The target was an acyl-CoA thioester hydrolase from Alphaproteobacteria.

Target sequence: MAGIVYYANYLKFIERARSEWVRSLGVDQRQLKDEAGVVFAVRRIEADYLAPARFEDELTVTTALHAVTPARLVLDQTVSRADAALFQARVTLVAMDGRGAPVRLPAALRAAL

Starting binder: MESRIEKKLKSLREESPEGIYEIHPPMYDEDDGLMAEAALVIYKDKKTGEWVRRFILILYKIQ

Backbone model:
Amino acid sequence: MAGIVYYANYLKFIERARSEWVRSLGVDQRQLKDEAGVVFAVRRIEADYLAPARFEDELTVTTALHAVTPARLVLDQTVSRADAALFQARVTLVAMDGRGAPVRLPAALRAAL
Amino acid sequence: MESRIEKKLKSLREESPEGIYEIHPPMYDEDDGLMAEAALVIYKDKKTGEWVRRFILILYKIQ
């Protein structure tokens, strides 16, 4: 259907916004990987596809903290057009070491929240 | 000459000059090329008086 953004692109939109959100907290993800071997991984995404986005739309992605524990970071992300939500997701992130084992969230991240 | 994202940021800056307005790298689709222009904005909402942080995407036209 002409003019409709493919629904999987919402995941790309929120991933990009999430990377920028983490950077804005002063967390350098490349440095964490290079120096400590720690990466963030998405454990779970729960999403509602509420309405289609169309090409030429101006979209806003909001990222809000839902919950944080020593092991998990849970974010609520919404993609909106003006005041209308098009896509909503709850994303659970964990931290993992180079062996794929779960580790505590970086202290810098937890201190910034 | 002036892109849609540049025009949007200019408009926001006029309303909230103390804000931060950063153009970020565009998003590309492997098959369709340029998908979206992107920007980070932090500005003071005139209605609430609160500082808000938004990631803005302007989607490109498909032929």

Nothing was measured at the bench; every structure and every effect on binding was predicted by a model.

Where L57Y was made in the starting binder, predicted affinity slipped. On the binder's fourth strand, Leu57 had rested against target Phe13 and paired its backbone with target Leu59. Tyrosine kept both contacts, reached target Val61 and hydrogen-bonded to the Phe13 backbone, but binder His24 lost target Glu20 and binder Met35 lost Phe13. The larger ring may have disturbed the surrounding fit, and the starting binder remained the incumbent.

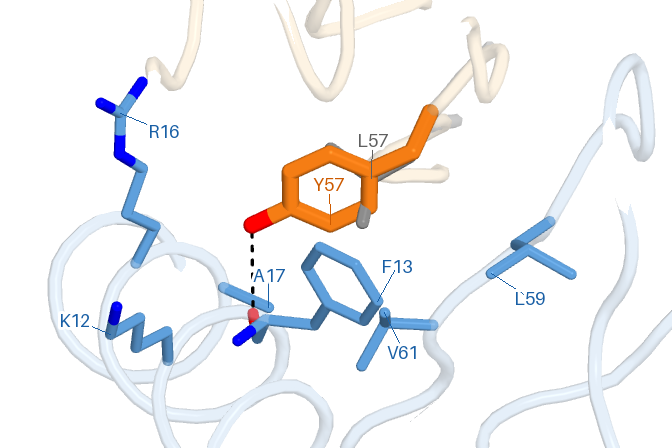
L57Y near target Phe13, Leu59 and Val61, with the old side chain gray, the new one orange and target residues blue. Throughout, dashed lines are the polar contacts of just the one model drawn; the text follows the consensus of the predictions, so the two can differ.

The modelled interaction between the target and the M27W variant benefited greatly. Met27, on the binder's second strand, had touched Lys12, Phe13 and Arg16 of a target helix; tryptophan lay against the last two. Binder Asp32 gained contacts with target Tyr6 and Asn9, and binder Arg4 a salt bridge to target Glu56, while binder Met35 left Asn9 and Phe13. The broad indole plausibly suited the neighboring aromatic ring and arginine. This design became the incumbent.

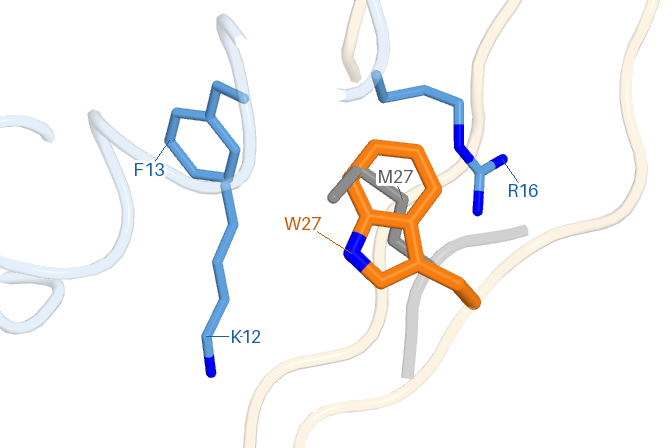
M27W beside target Lys12, Phe13 and Arg16.

K8N, applied to this incumbent, yielded a binder predicted to hold the target more loosely. Lys8, in the binder's first helix, had lain along target Glu58 and formed a salt bridge with it. The shorter, neutral asparagine offered only a hydrogen bond, probably a poor exchange for the charge pair. The edit was dropped.

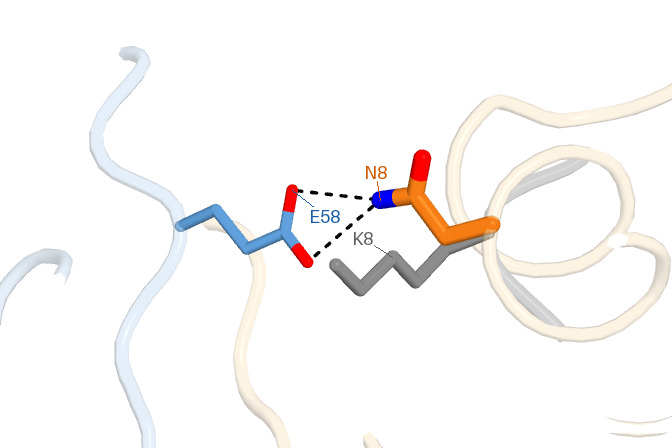
K8N facing target Glu58.

With L40R, the binder appeared in the model to bind about as tightly as the incumbent. Leu40, on the binder's third strand, had only grazed target Glu20, Arg23 and Ser24. Arginine settled against Glu20 without forming a salt bridge, which may be why the opposite charge brought no clear gain. Leucine stayed.

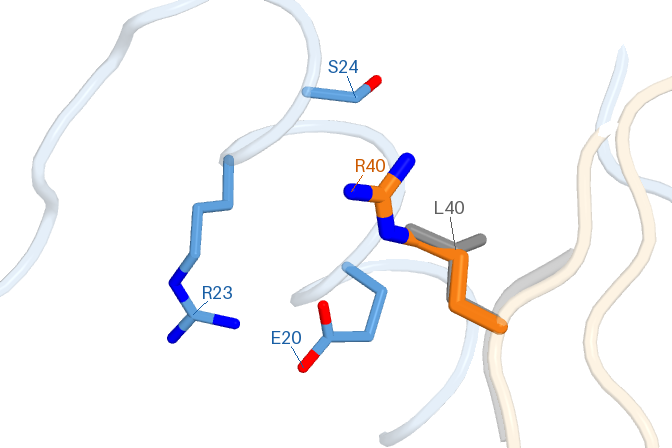
L40R near target Glu20, Arg23 and Ser24.

Where R53V was made, computed affinity was essentially preserved. Arg53, on the binder's fourth strand, had both touched and hydrogen-bonded to target Ser24. Valine kept the touch without the bond, suggesting that the bond contributed little. The incumbent was unchanged.

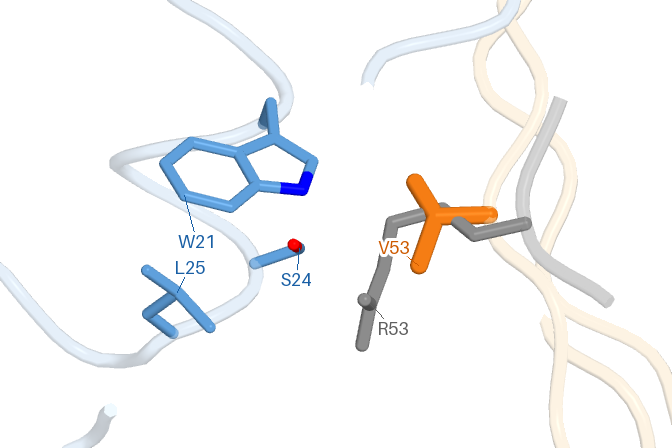
R53V alongside target Trp21, Ser24 and Leu25.

The predicted interaction between the target and the D32N variant suffered. In a binder loop, Asp32 had leaned on target Tyr6 and hydrogen-bonded to target Asn9. Asparagine kept only Tyr6, and nearby binder Asp29 traded its salt bridge with target Lys12 for contacts with Asn9. Removing the charge apparently rearranged this polar network for the worse, and the edit was discarded.

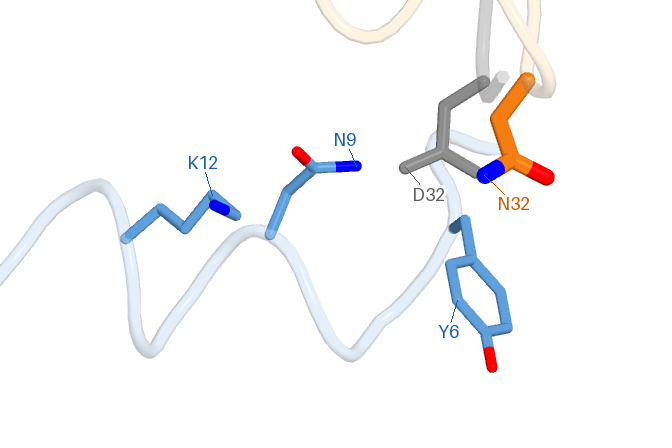
D32N among target Tyr6, Asn9 and Lys12.

D32V, applied to the incumbent, yielded a binder of roughly equivalent predicted affinity. Valine gave up target Tyr6 and Asn9 and sat against target Lys12, Phe13 and Arg16 as the binder shifted position. Binder Arg4 moved from target Glu56 to Asp57 and Glu58. The new arrangement may have compensated for the lost aspartate in a way asparagine had not, but the incumbent kept its place.

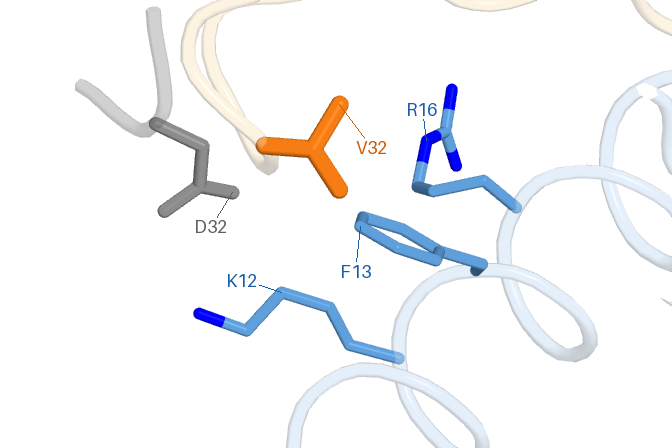
D32V with target Lys12, Phe13 and Arg16, the old binder overlaid on the new pose.

With L57Y, now alongside M27W, the binder appeared in the model to bind less tightly. Tyrosine again added target Val61 and a hydrogen bond to the target Phe13 backbone to leucine's contacts. However, binder Phe55 lost Val61 and binder Trp27 lost target Arg16, so the ring seemed to gain at its neighbors' expense. Leucine was retained.

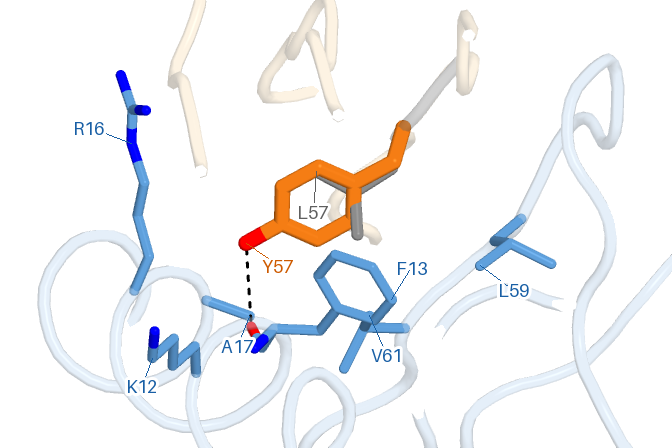
L57Y near target Phe13, Arg16 and Val61.

Where R53L was made, expected affinity held about level. Leucine lost the arginine's hydrogen bond to target Ser24 and merely brushed target Trp21, Ser24 and Val61, while binder Leu40 came against target Glu20. Like the valine design, this suggested that little depended on the side chain here. The incumbent stood.

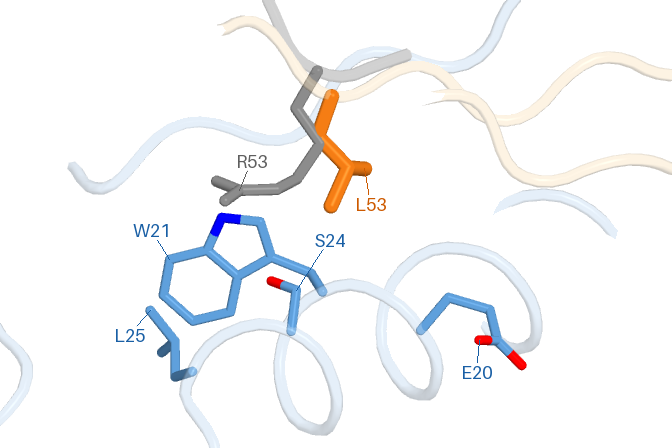
R53L beside target Glu20, Trp21, Ser24 and Leu25.

The computed interaction between the target and the K61I variant weakened. Lys61, on the binder's fourth strand, had rested on target Phe55, and isoleucine did the same. The contacts did not explain the loss, and lysine stayed.

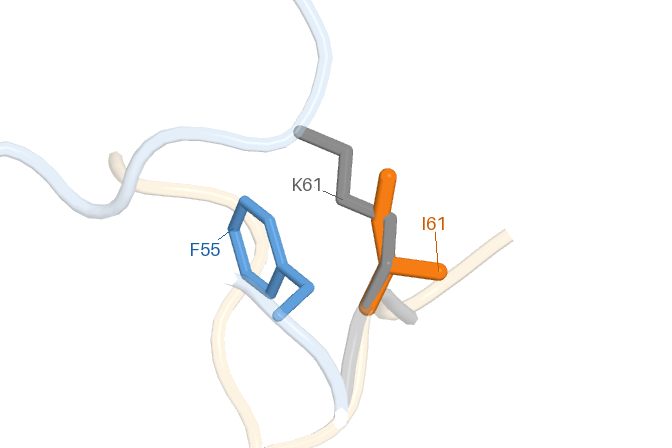
K61I next to target Phe55.

K8H, applied to the incumbent, yielded a looser binder in the prediction. Histidine replaced lysine's packing and salt bridge at target Glu58 with a hydrogen bond, and a new bridge from binder Arg4 to Glu58 did not rescue it. Histidine is mostly uncharged at neutral pH, so this design, like K8N, pointed to a need for a long, positive side chain. It was set aside.

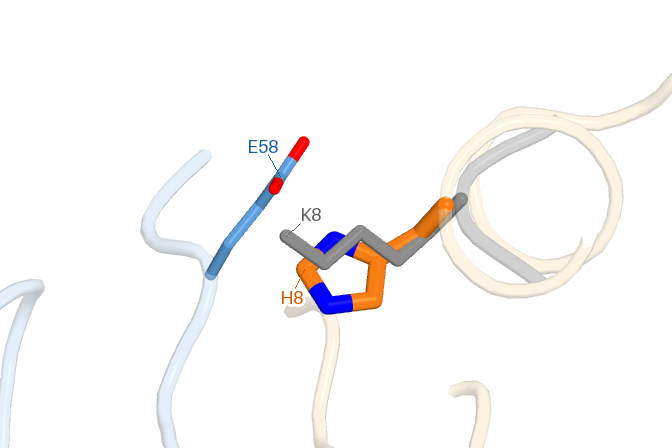
K8H facing target Glu58.

With H24L, the binder appeared in the model to bind more tightly. His24, in a binder loop, had touched target Glu20 and hydrogen-bonded to it. Leucine kept only the packing, and some contacts elsewhere disappeared, including that of binder Trp27 with target Arg16. Leucine may have suited the glutamate's carbon stem while costing less to remove from water, though the contacts alone did not account for the gain. This design, carrying M27W+H24L, became the incumbent.

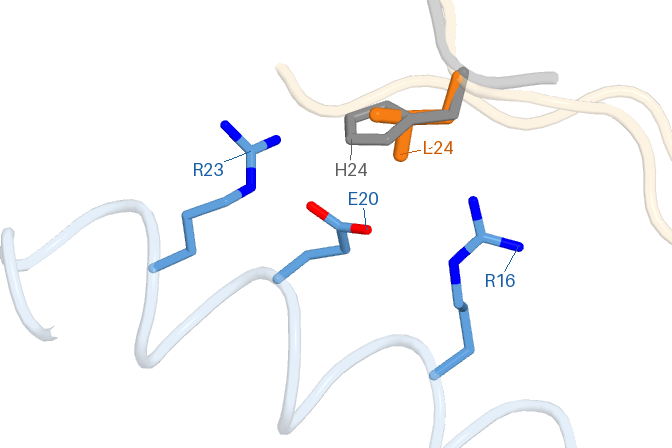
H24L near target Arg16, Glu20 and Arg23.

Where L59Q was made, predicted affinity fell sharply. The binder's Leu59, on its fourth strand, had nestled against target Phe13 and Leu59, with backbone hydrogen bonds to target Glu56 and Asp57. Glutamine kept only Phe13 and the Glu56 bond. Binder Trp27 also moved off target Lys12 and Phe13, and binder Arg4 lost its bond to the Glu56 backbone. A polar amide was probably costly in these greasy surroundings, and the edit was rejected.

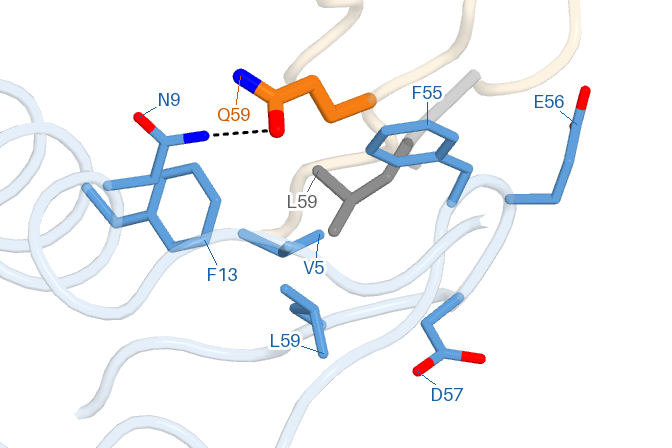
L59Q among target Phe13, Glu56, Asp57 and Leu59.

The modelled interaction between the target and the L59V variant was largely unaffected. Valine also lost target Leu59 and the bond to target Asp57, and binder Trp27 moved in the same way, but the side chain packed against target Phe13 and Phe55. Since those shared losses were tolerated, polarity became the likelier explanation for the glutamine result. The incumbent kept leucine.

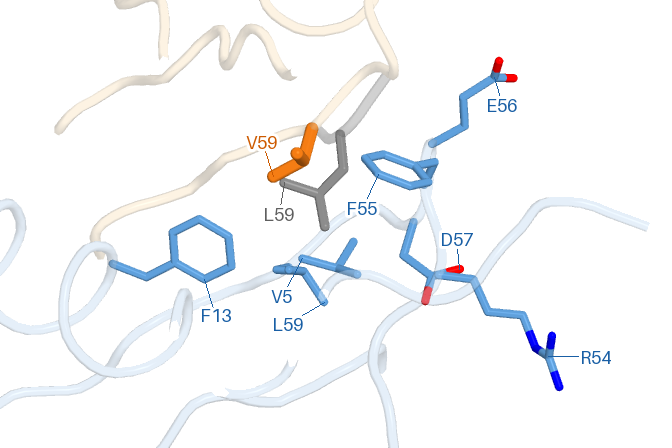
L59V among target Phe13, Phe55, Glu56 and Leu59.

L57Y, applied to the M27W+H24L incumbent, yielded a binder expected to grip more loosely. Tyrosine kept leucine's contacts, bonded to the target Phe13 backbone and reached target Val61, which binder Phe55 again lost. The same outcome in three backgrounds suggested that tyrosine was too bulky or too polar for this site. The edit was not kept.

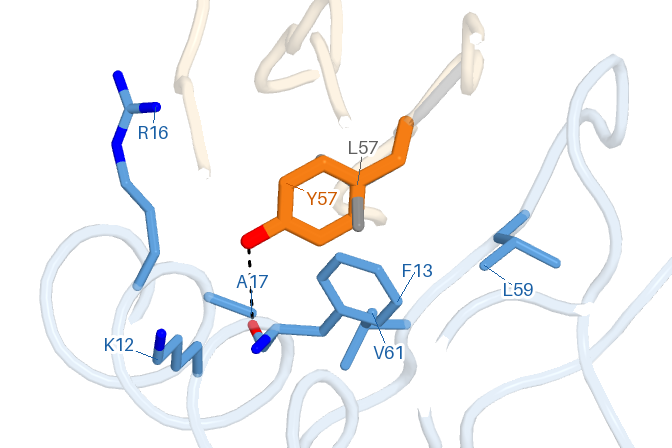
L57Y beside target Phe13, Ala17, Leu59 and Val61.

With L59K, the binder appeared in the model to bind far less tightly. Lysine kept target Phe13 and found a hydrogen bond to target Asn9, but lost target Leu59 and the backbone bond to target Asp57. Binder Trp27 and Arg4 suffered the losses seen with glutamine. The new bond presumably could not repay the cost of placing a charge in a hydrophobic site, and the incumbent remained.

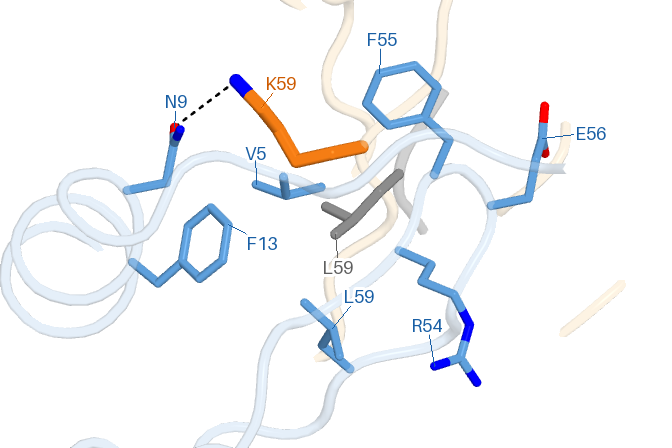
L59K among target Asn9, Phe13, Glu56 and Leu59.

The best design overall carried M27W+H24L. It was predicted to bind far better than the starting binder, and its interface was modelled with confidence.

Final binder: MESRIEKKLKSLREESPEGIYEILPPWYDEDDGLMAEAALVIYKDKKTGEWVRRFILILYKIQ

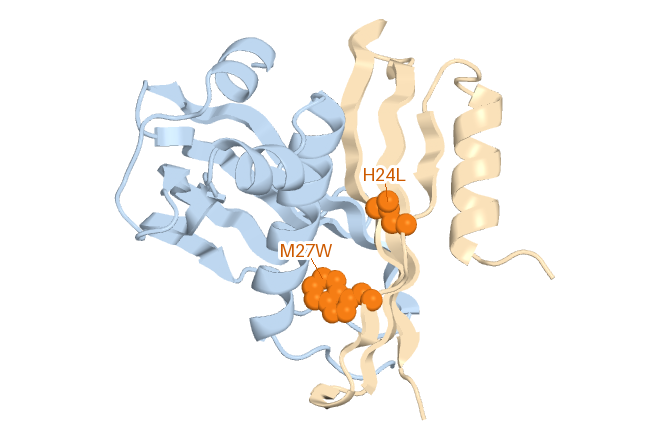
The whole final complex, with the target pale blue, the binder pale orange and the side chains changed by M27W+H24L as orange spheres.

Against this target, the predictions favored a binder that paired a strand with the target's own: binder Phe55, Leu57 and Leu59 made backbone hydrogen bonds to target Val61, Leu59, Asp57 and Glu56. Beside that pairing, hydrophobic side chains gathered around target Phe13. The preferred binder residues there were a large aromatic at position 27, leucine over tyrosine at 57, and an aliphatic residue, leucine or valine, at 59. Binder position 24 did better with leucine than histidine, even though it faced target Glu20.

Around this core, the predictions favored lysine at binder position 8 for its salt bridge with target Glu58, lysine over isoleucine at 61, and aspartate over asparagine at 32, where valine broke even with a shifted pose. Binder positions 40 and 53 tolerated the edits tried without benefiting. The changes to avoid were, above all, a polar or charged residue at binder position 59, followed by loss of the charge at 8 and tyrosine at 57, whose extra contacts consistently came with weaker predicted binding.